Side-chain swaps in a nanobody against an Ilumatobacter DUF971 family protein

Target, the DUF971 family protein from Ilumatobacter: MSAGDVVGIEVERDSHMAVTFDDDVTVRYGVGELRLACPCATCVGRRNAGESVSPAVERGELVSITDAALAGAFGINLDWSDGHRTGIYAWTYLREAFDTGRLGTAA

Starting nanobody (numbered sequentially, like the target): EVQLVESGGGLVQTGDSLRLSCAASGSVFNIGVLAWFRQAPGKQRELVARVLLSGVANYADFAKVRFTISRDTAKQTVYLQMSSLRPEDTAVYYCAVLLVDIDYWGQGTQVTVSS

Here is the predicted structure of the unmutated complex.
């Protein structure tokens, strides 16, 4: 069963994260869109309440990935220059968001 | 409160061009995928075009040649330029902001293309 296995990850801290999935699809996720799409409970709650997730990104300011750590086999934890660090991005979350046109572009 | 307001619809003839606009209160177009959908009577709402935050645009097959989506982030406005309009393009056109867990929709603007 392919659970969205990943065979390659590249992080360009000020620009994007590129993920290559086991079906040889590579998706590029911009840092701004990733920050706004953070899946942590706080950010989900803010989006569902119509509240700002990241005022800096909404104003067009750059946020950068300051650290990235694998979360077991299922995802990646991203730390951000605005101090946010609670988001664990499951590979299945990233892939579904791409497949439904909400995040990322084909590389 | 996020409000999306479409404008620019109307009655036109086959072959005409038309530009739809969608304006938002606040900076909502800086946070998600911007899209145009349409719904003809008796049909399901269908994607026409979308533009990602990165600036990359995708189009439905029927729109690839004839329609162009664009955004003006300074004005918080997204456009749909439609050319070579056909009676089959008759529909209510909706703009939307698509986020990963919630979508915002406008109320729609009617486009009617006569033969």
């Amino acid at each position: 069963m392919s659970a969205g296995d990943v065979v390659g990850i590249e992080v360009e801290r000020d620009s994007h994260m590129a993920v290559t999935f086991d079906d040889d699809v590579t998706v590029r996720y911009g840092v701004g869109e990733l920050r706004l799409a953070c899946p942590c409970a706080t950010c989900v709650g803010r989006r569902n309440a119509g509240e700002s997730v990241s005022p800096a990104v909404e104003r067009g300011e750059l946020v950068s990935i300051t650290d990235a750590a694998l979360a077991g086999a299922f995802g990646i934890n991203l730390d951000w220059s605005d101090g946010h660090r609670t988001g664990i991005y499951a590979w299945t979350y990233l892939r579904e968001a791409f497949d439904t046109g909400r995040l990322g572009t084909a590389a | 409160e996020v409000q999306l307001v479409e404008s620019g619809g109307g009655l036109v003839q086959t072959g005409d061009s038309l530009r739809l606009s969608c304006a938002a209160s606040g900076s909502v177009f800086n946070i998600g995928v911007l899209a145009w959908f349409r719904q003809a009577p008796g049909k399901q709402r269908e994607l026409v075009a979308r533009v990602l935050l990165s600036g990359v645009a995708n189009y439905a097959d029927f729109a690839k040649v004839r329609f162009t989506i664009s955004r003006d982030t300074a004005k918080q406005t997204v456009y749909l330029q439609m050319s070579s309009l056909r009676p089959e393009d008759t529909a209510v056109y909706y703009c939307a902001v698509l986020l990963v867990d919630i979508d915002y929709w406008g109320q729609g603007t009617q486009v009617t293309v006569s033969s």

Every structure and outcome here reflects a computer model's view of the interface, and none was measured in a laboratory.

(1) Swapped into the starting design, R50K/D103E greatly impaired predicted binding. In the binder's CDR2, R50 had hydrogen-bonded to the backbone of target T100, while in CDR3, D103 had formed a salt bridge with target R102. Both swaps kept the charge but changed the side chain's reach. The mutant could not be placed reliably, so the contacts did not show which swap mattered. The starting sequence remained the working design.

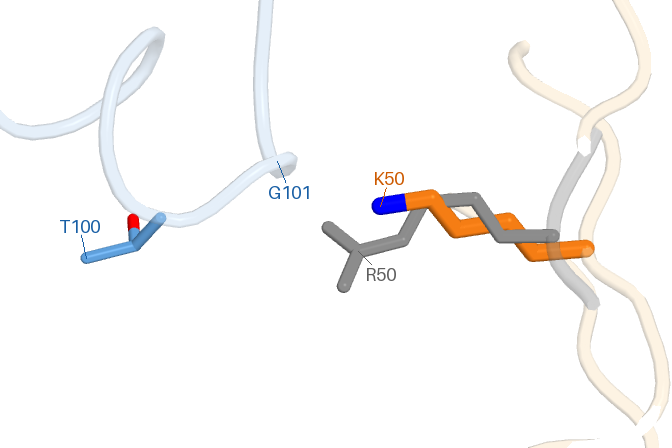
R50K near target T100 and G101, with the old side chain in gray, the new one in orange and target residues in blue. Throughout, dashed lines are the polar contacts of just the one model drawn; some don't hold up in repeat predictions, and the text doesn't count them.

(2) The R50I/L53N mutant was predicted to bind far less tightly than the working design and was dropped. Isoleucine could not supply binder R50's hydrogen bond, and asparagine put a polar group where L53, also in CDR2, had rested against target E33. With no dependable model of the complex, either loss could have been responsible.

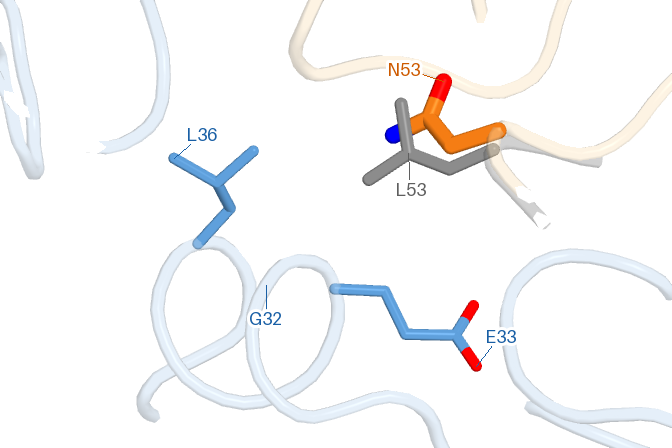
L53N, laid onto the earlier design's pose, near target G32, E33 and L36.

(3) For L99N/D101E, predicted affinity stayed about level. In CDR3, E101 kept the salt bridge that D101 had made with target R47, and its closest packing moved from R47 to target V44. N99 lost L99's backbone hydrogen bond to target R102 and only brushed the surface. CDR1 gave up contacts with target E58 but gained others with target R47 and G50, so gains and losses may have balanced. Neither swap was kept.

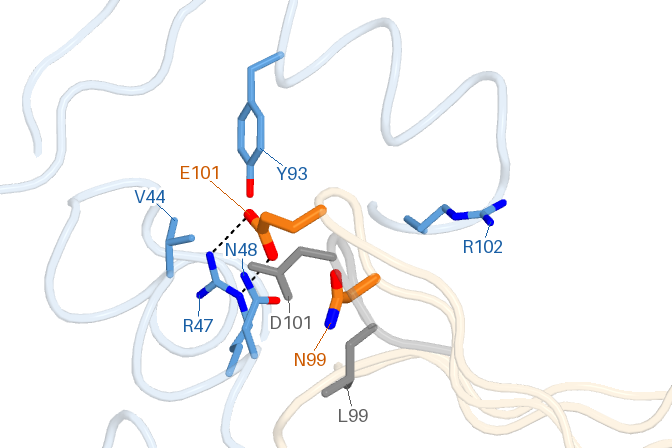
D101E and L99N near target V44, R47, N48, Y93 and R102.

(4) In the R50G/L52K mutant, the modelled interaction was preserved. Glycine removed binder R50's hydrogen bond, but also a positive charge lying close to target R102. K52, like the leucine before it, only grazed the target loop around G104 and T105, and binder L53 lost contact with target E33. R50 was thus dispensable in this pairing, and the working design was unchanged.

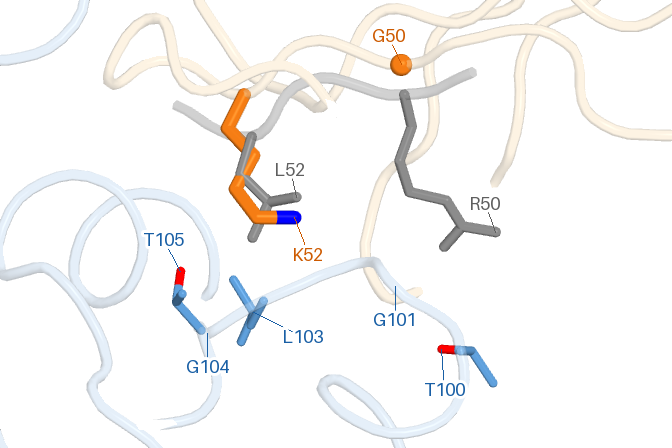
L52K and R50G near target T100, G101, L103, G104 and T105.

(5) With N30Q, the binder was expected to track the working design closely. N30 in CDR1 had lain against target E58 and hydrogen-bonded to its backbone. The longer glutamine made only glancing contact with target L36 and E58, and binder R50's bond to target T100 also disappeared. These bonds apparently contributed little, and the swap was not retained.

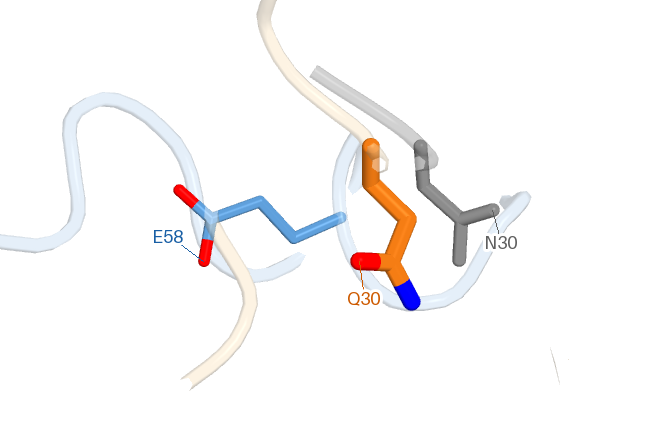
N30Q near target E58.

(6) V33I/Y104S severely impaired predicted binding and was discarded. V33 in CDR1 had sat against target R102, and Y104 in CDR3 had lightly touched target R47 and G50. Isoleucine may have crowded the first site, or the missing aromatic ring may have left CDR3 less supported. The mutant's placement was too uncertain to tell.

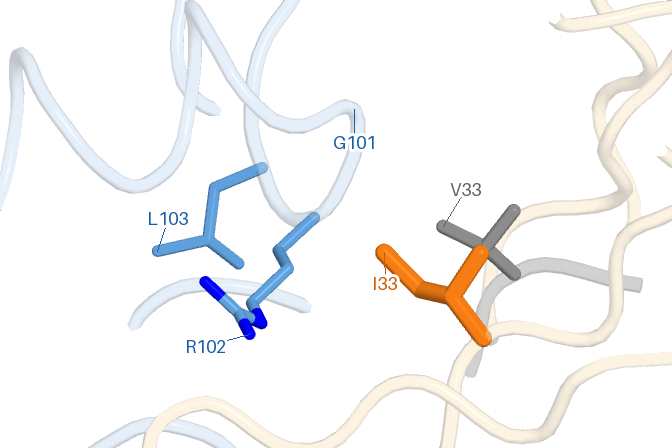
V33I near target G101, R102 and L103.

(7) The L98E/D103E mutant was predicted to bind much less tightly and was also set aside. Both CDR3 residues had engaged target R102, L98 through packing and D103 through its salt bridge. Extra negative charge might seem suited to an arginine, but it came at the cost of a nonpolar surface, and no credible complex emerged. D103E was shared with mutant 1, although it was never tested alone.

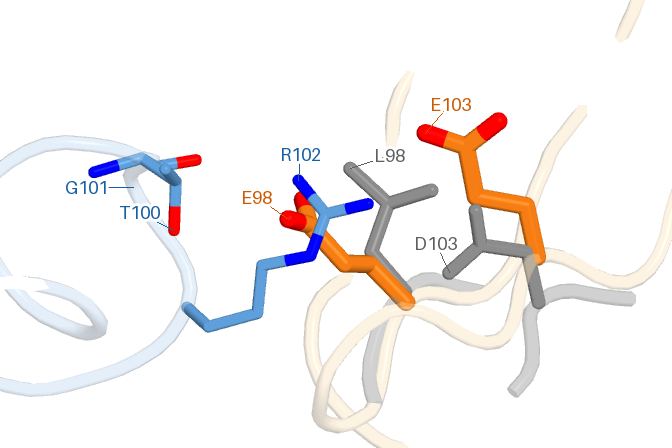
D103E and L98E, laid onto the earlier design's pose, near target T100, G101 and R102.

(8) For N58M/D103T, predicted affinity rose, and the mutant became the working design. T103 replaced the salt bridge to target R102 with a hydrogen bond, and neighboring binder I102 gained a backbone hydrogen bond to the same arginine. Binder R50 lost its bond to target T100. Position 58 in CDR2 made no lasting target contact as either residue. A small neutral side chain at 103 may have let CDR3 settle better against target R102, though an indirect effect of M58 could not be excluded.

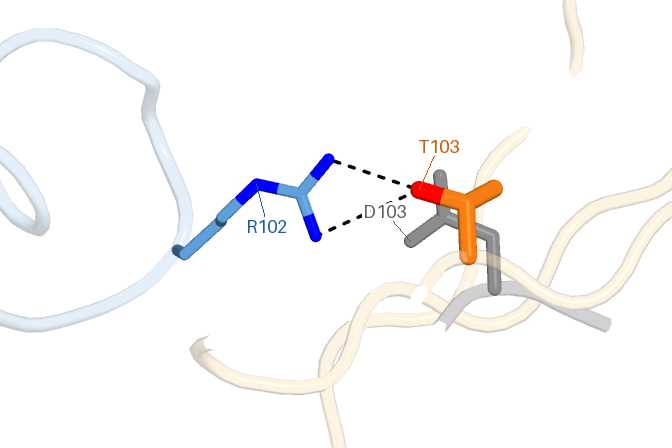
D103T near target R102.

(9) In the L99F mutant, the modelled interaction was sharply weakened, so leucine was kept. In the working design, binder L99 nestled against target R47 while its backbone bonded to target R102. Phenylalanine was also hydrophobic, yet gave no reliable binding position. Its larger, rigid ring may have fitted poorly between the two arginines.

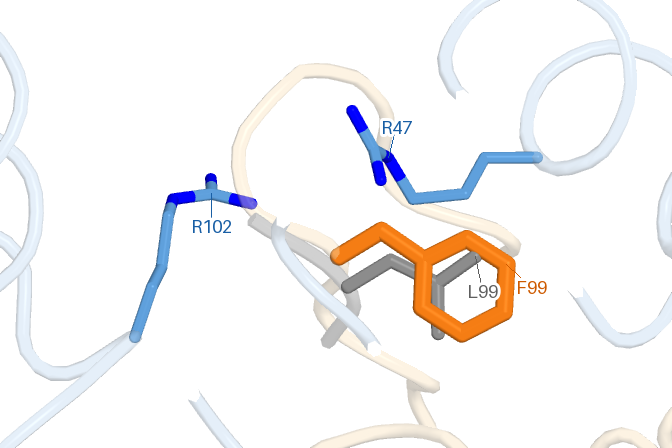
L99F near target R47 and R102.

(10) With I31M, the binder was expected to outbind the working design, and the swap was carried forward. I31 in CDR1 had leaned on target E58, whereas M31 made light contacts across target L36, G50, E51 and E58. Binder Y104 gained hydrogen bonds to the backbone of target N48 and G50, and framework residue V2 came against target G50. Binder V100 and I102 lost packing with target L103 and N48, respectively. The flexible, unbranched methionine may have allowed a shift toward the target's G50 loop.

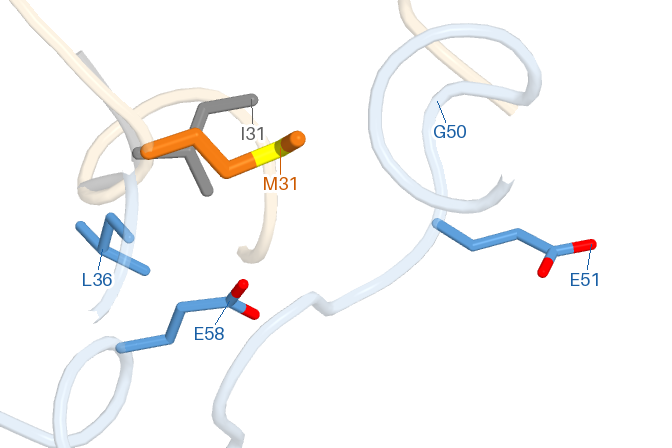
I31M near target L36, G50, E51 and E58.

(11) I102D impaired predicted binding and was not kept. The binder's backbone at this position still bonded to target R102, but the newly gained V2 and Y104 contacts were lost. Aspartate formed no salt bridge despite the nearby target arginines. A nonpolar side chain here probably helped hold the end of CDR3 against the target.

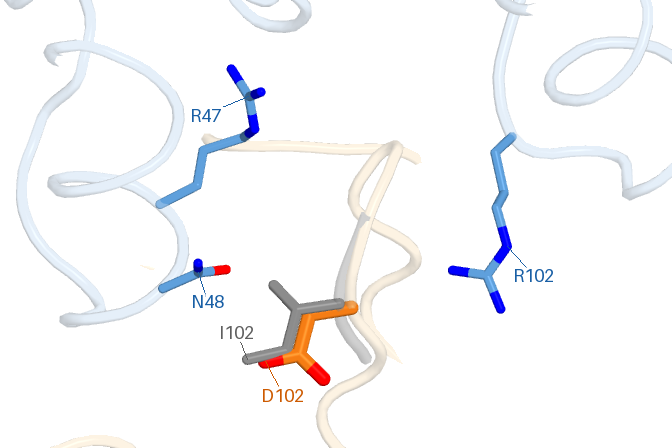
I102D near target R47, N48 and R102.

(12) The L99E mutant was predicted to bind far less tightly, with no trustworthy placement, and was dropped. Glutamate offered a charge complementary to target R47 and R102, but removed the leucine surface that had lain along R47. Together with L99F, this suggested a site sensitive to both shape and charge. Asparagine had been tolerated, but only alongside D101E in an earlier design with rearranged contacts.

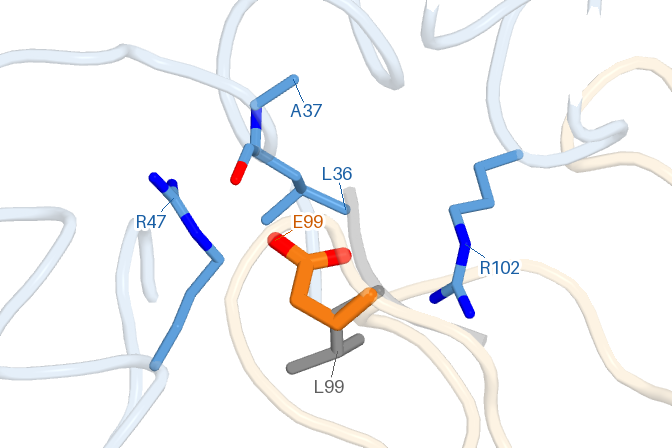
L99E, laid onto the earlier design's pose, near target L36, A37, R47 and R102.

(13) For F29S/I102V, predicted affinity rose, and both swaps entered the working design. V102 kept the backbone hydrogen bond to target R102 and added packing against target R47. Valine retained the nonpolar, branched character that aspartate had lacked, and its smaller size may have permitted a closer fit. Neither F29 nor S29 in CDR1 held a steady target contact, but an effect on loop shape remained possible.

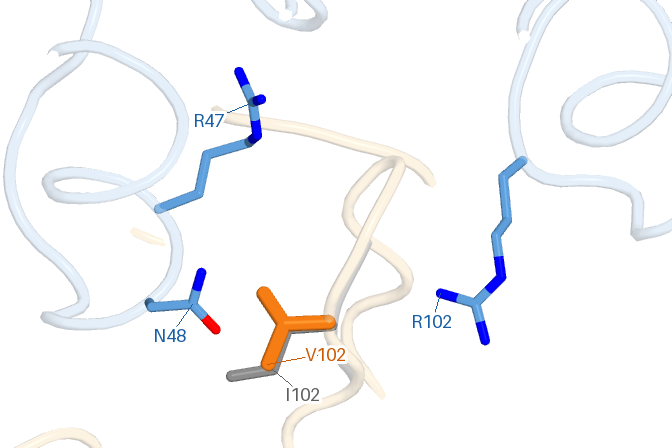
I102V near target R47, N48 and R102.

(14) In the R50V/L98Y mutant, the modelled interaction was greatly weakened, and the working design stood. Binder R50 had by then been resting against target G101, and L98 against target R102. Valine shortened one side chain while tyrosine enlarged the other, and the complex could not be modelled with confidence. The earlier tolerance of R50G made L98Y a plausible cause, but did not establish it.

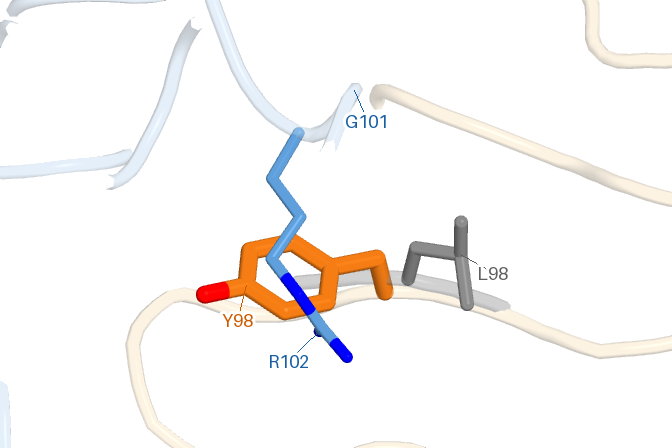
L98Y, laid onto the earlier design's pose, near target G101 and R102.

(15) With L98V/L99I, the binder was expected to fall far short of the working design, and both leucines were retained. They had supplied packing against target R102 and R47, respectively. The replacements stayed hydrophobic but branched closer to the backbone, which may have altered their reach or the shape of CDR3. No reliable complex was available to check this.

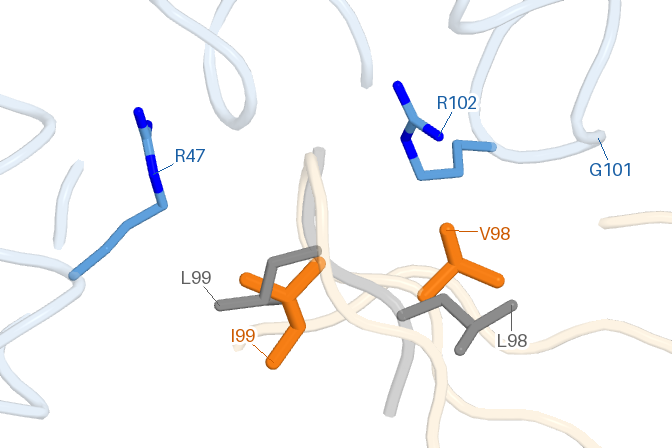
L98V and L99I near target R47, G101 and R102.

(16) L99R/Y104S greatly impaired predicted binding and was not adopted. Arginine at binder position 99 introduced a positive charge beside target R47 and R102. Serine was probably too short to reach the backbone of target R47, N48 and G50, to which Y104 had hydrogen-bonded. The mutant's position was uncertain, and either swap could have accounted for the result.

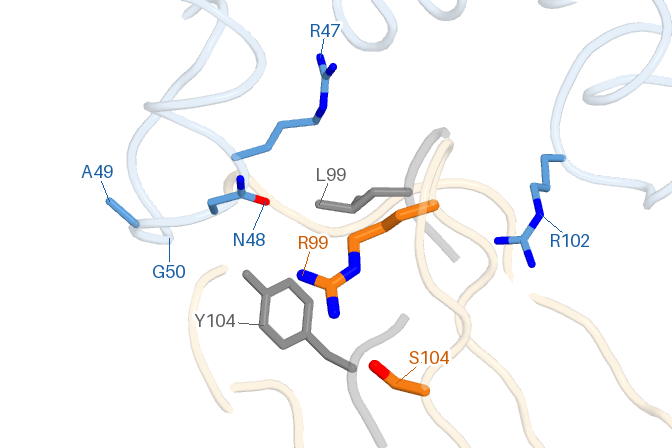
L99R and Y104S near target R47, N48, A49, G50 and R102.

The best design was mutant 13, which carried F29S/I31M/N58M/I102V/D103T and was predicted to bind far better than the start, with a confidently modelled interface.

Final sequence: EVQLVESGGGLVQTGDSLRLSCAASGSVSNMGVLAWFRQAPGKQRELVARVLLSGVAMYADFAKVRFTISRDTAKQTVYLQMSSLRPEDTAVYYCAVLLVDVTYWGQGTQVTVSS

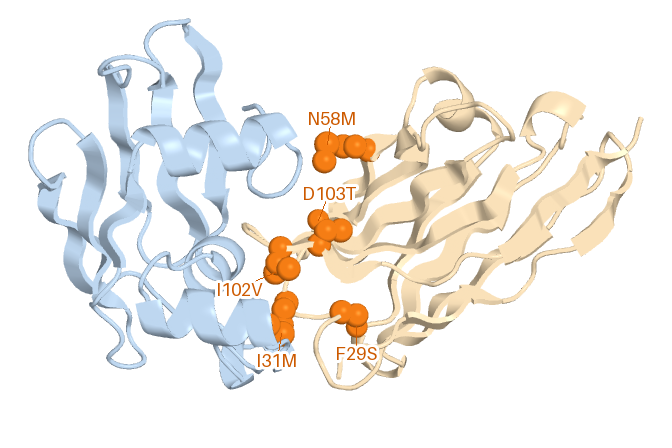
The whole final complex, with the target in pale blue, the binder in pale orange and side chains that differ from the start as orange spheres.

Overall, the predictions favored a CDR3 fitted closely around two target arginines, R47 in a helix and R102 in a loop. At target R47, they favored leucine at binder position 99, valine at 100 (also contacting target A37 and Y93), an acidic residue at 101 and a small nonpolar residue at 102. At target R102, they favored packing from binder V33 and L98, backbone hydrogen bonds from 99 and 102, and a small hydrogen-bonding side chain such as threonine at 103. Binder Y104 tied down the target backbone at R47, N48 and G50, while a flexible methionine at 31 lay against target E51 and E58. Binder positions 30, 50 and 52 each tolerated a swap in at least one mutant.

The clearest changes to avoid were phenylalanine or glutamate at binder position 99 and aspartate at 102, each predicted to weaken binding on its own. Replacing L98, or introducing D103E or Y104S, was also consistently disfavored, though only ever tested in pairs. Around these arginines, the predictions favored well-fitted nonpolar side chains and backbone hydrogen bonds over additional negative charge.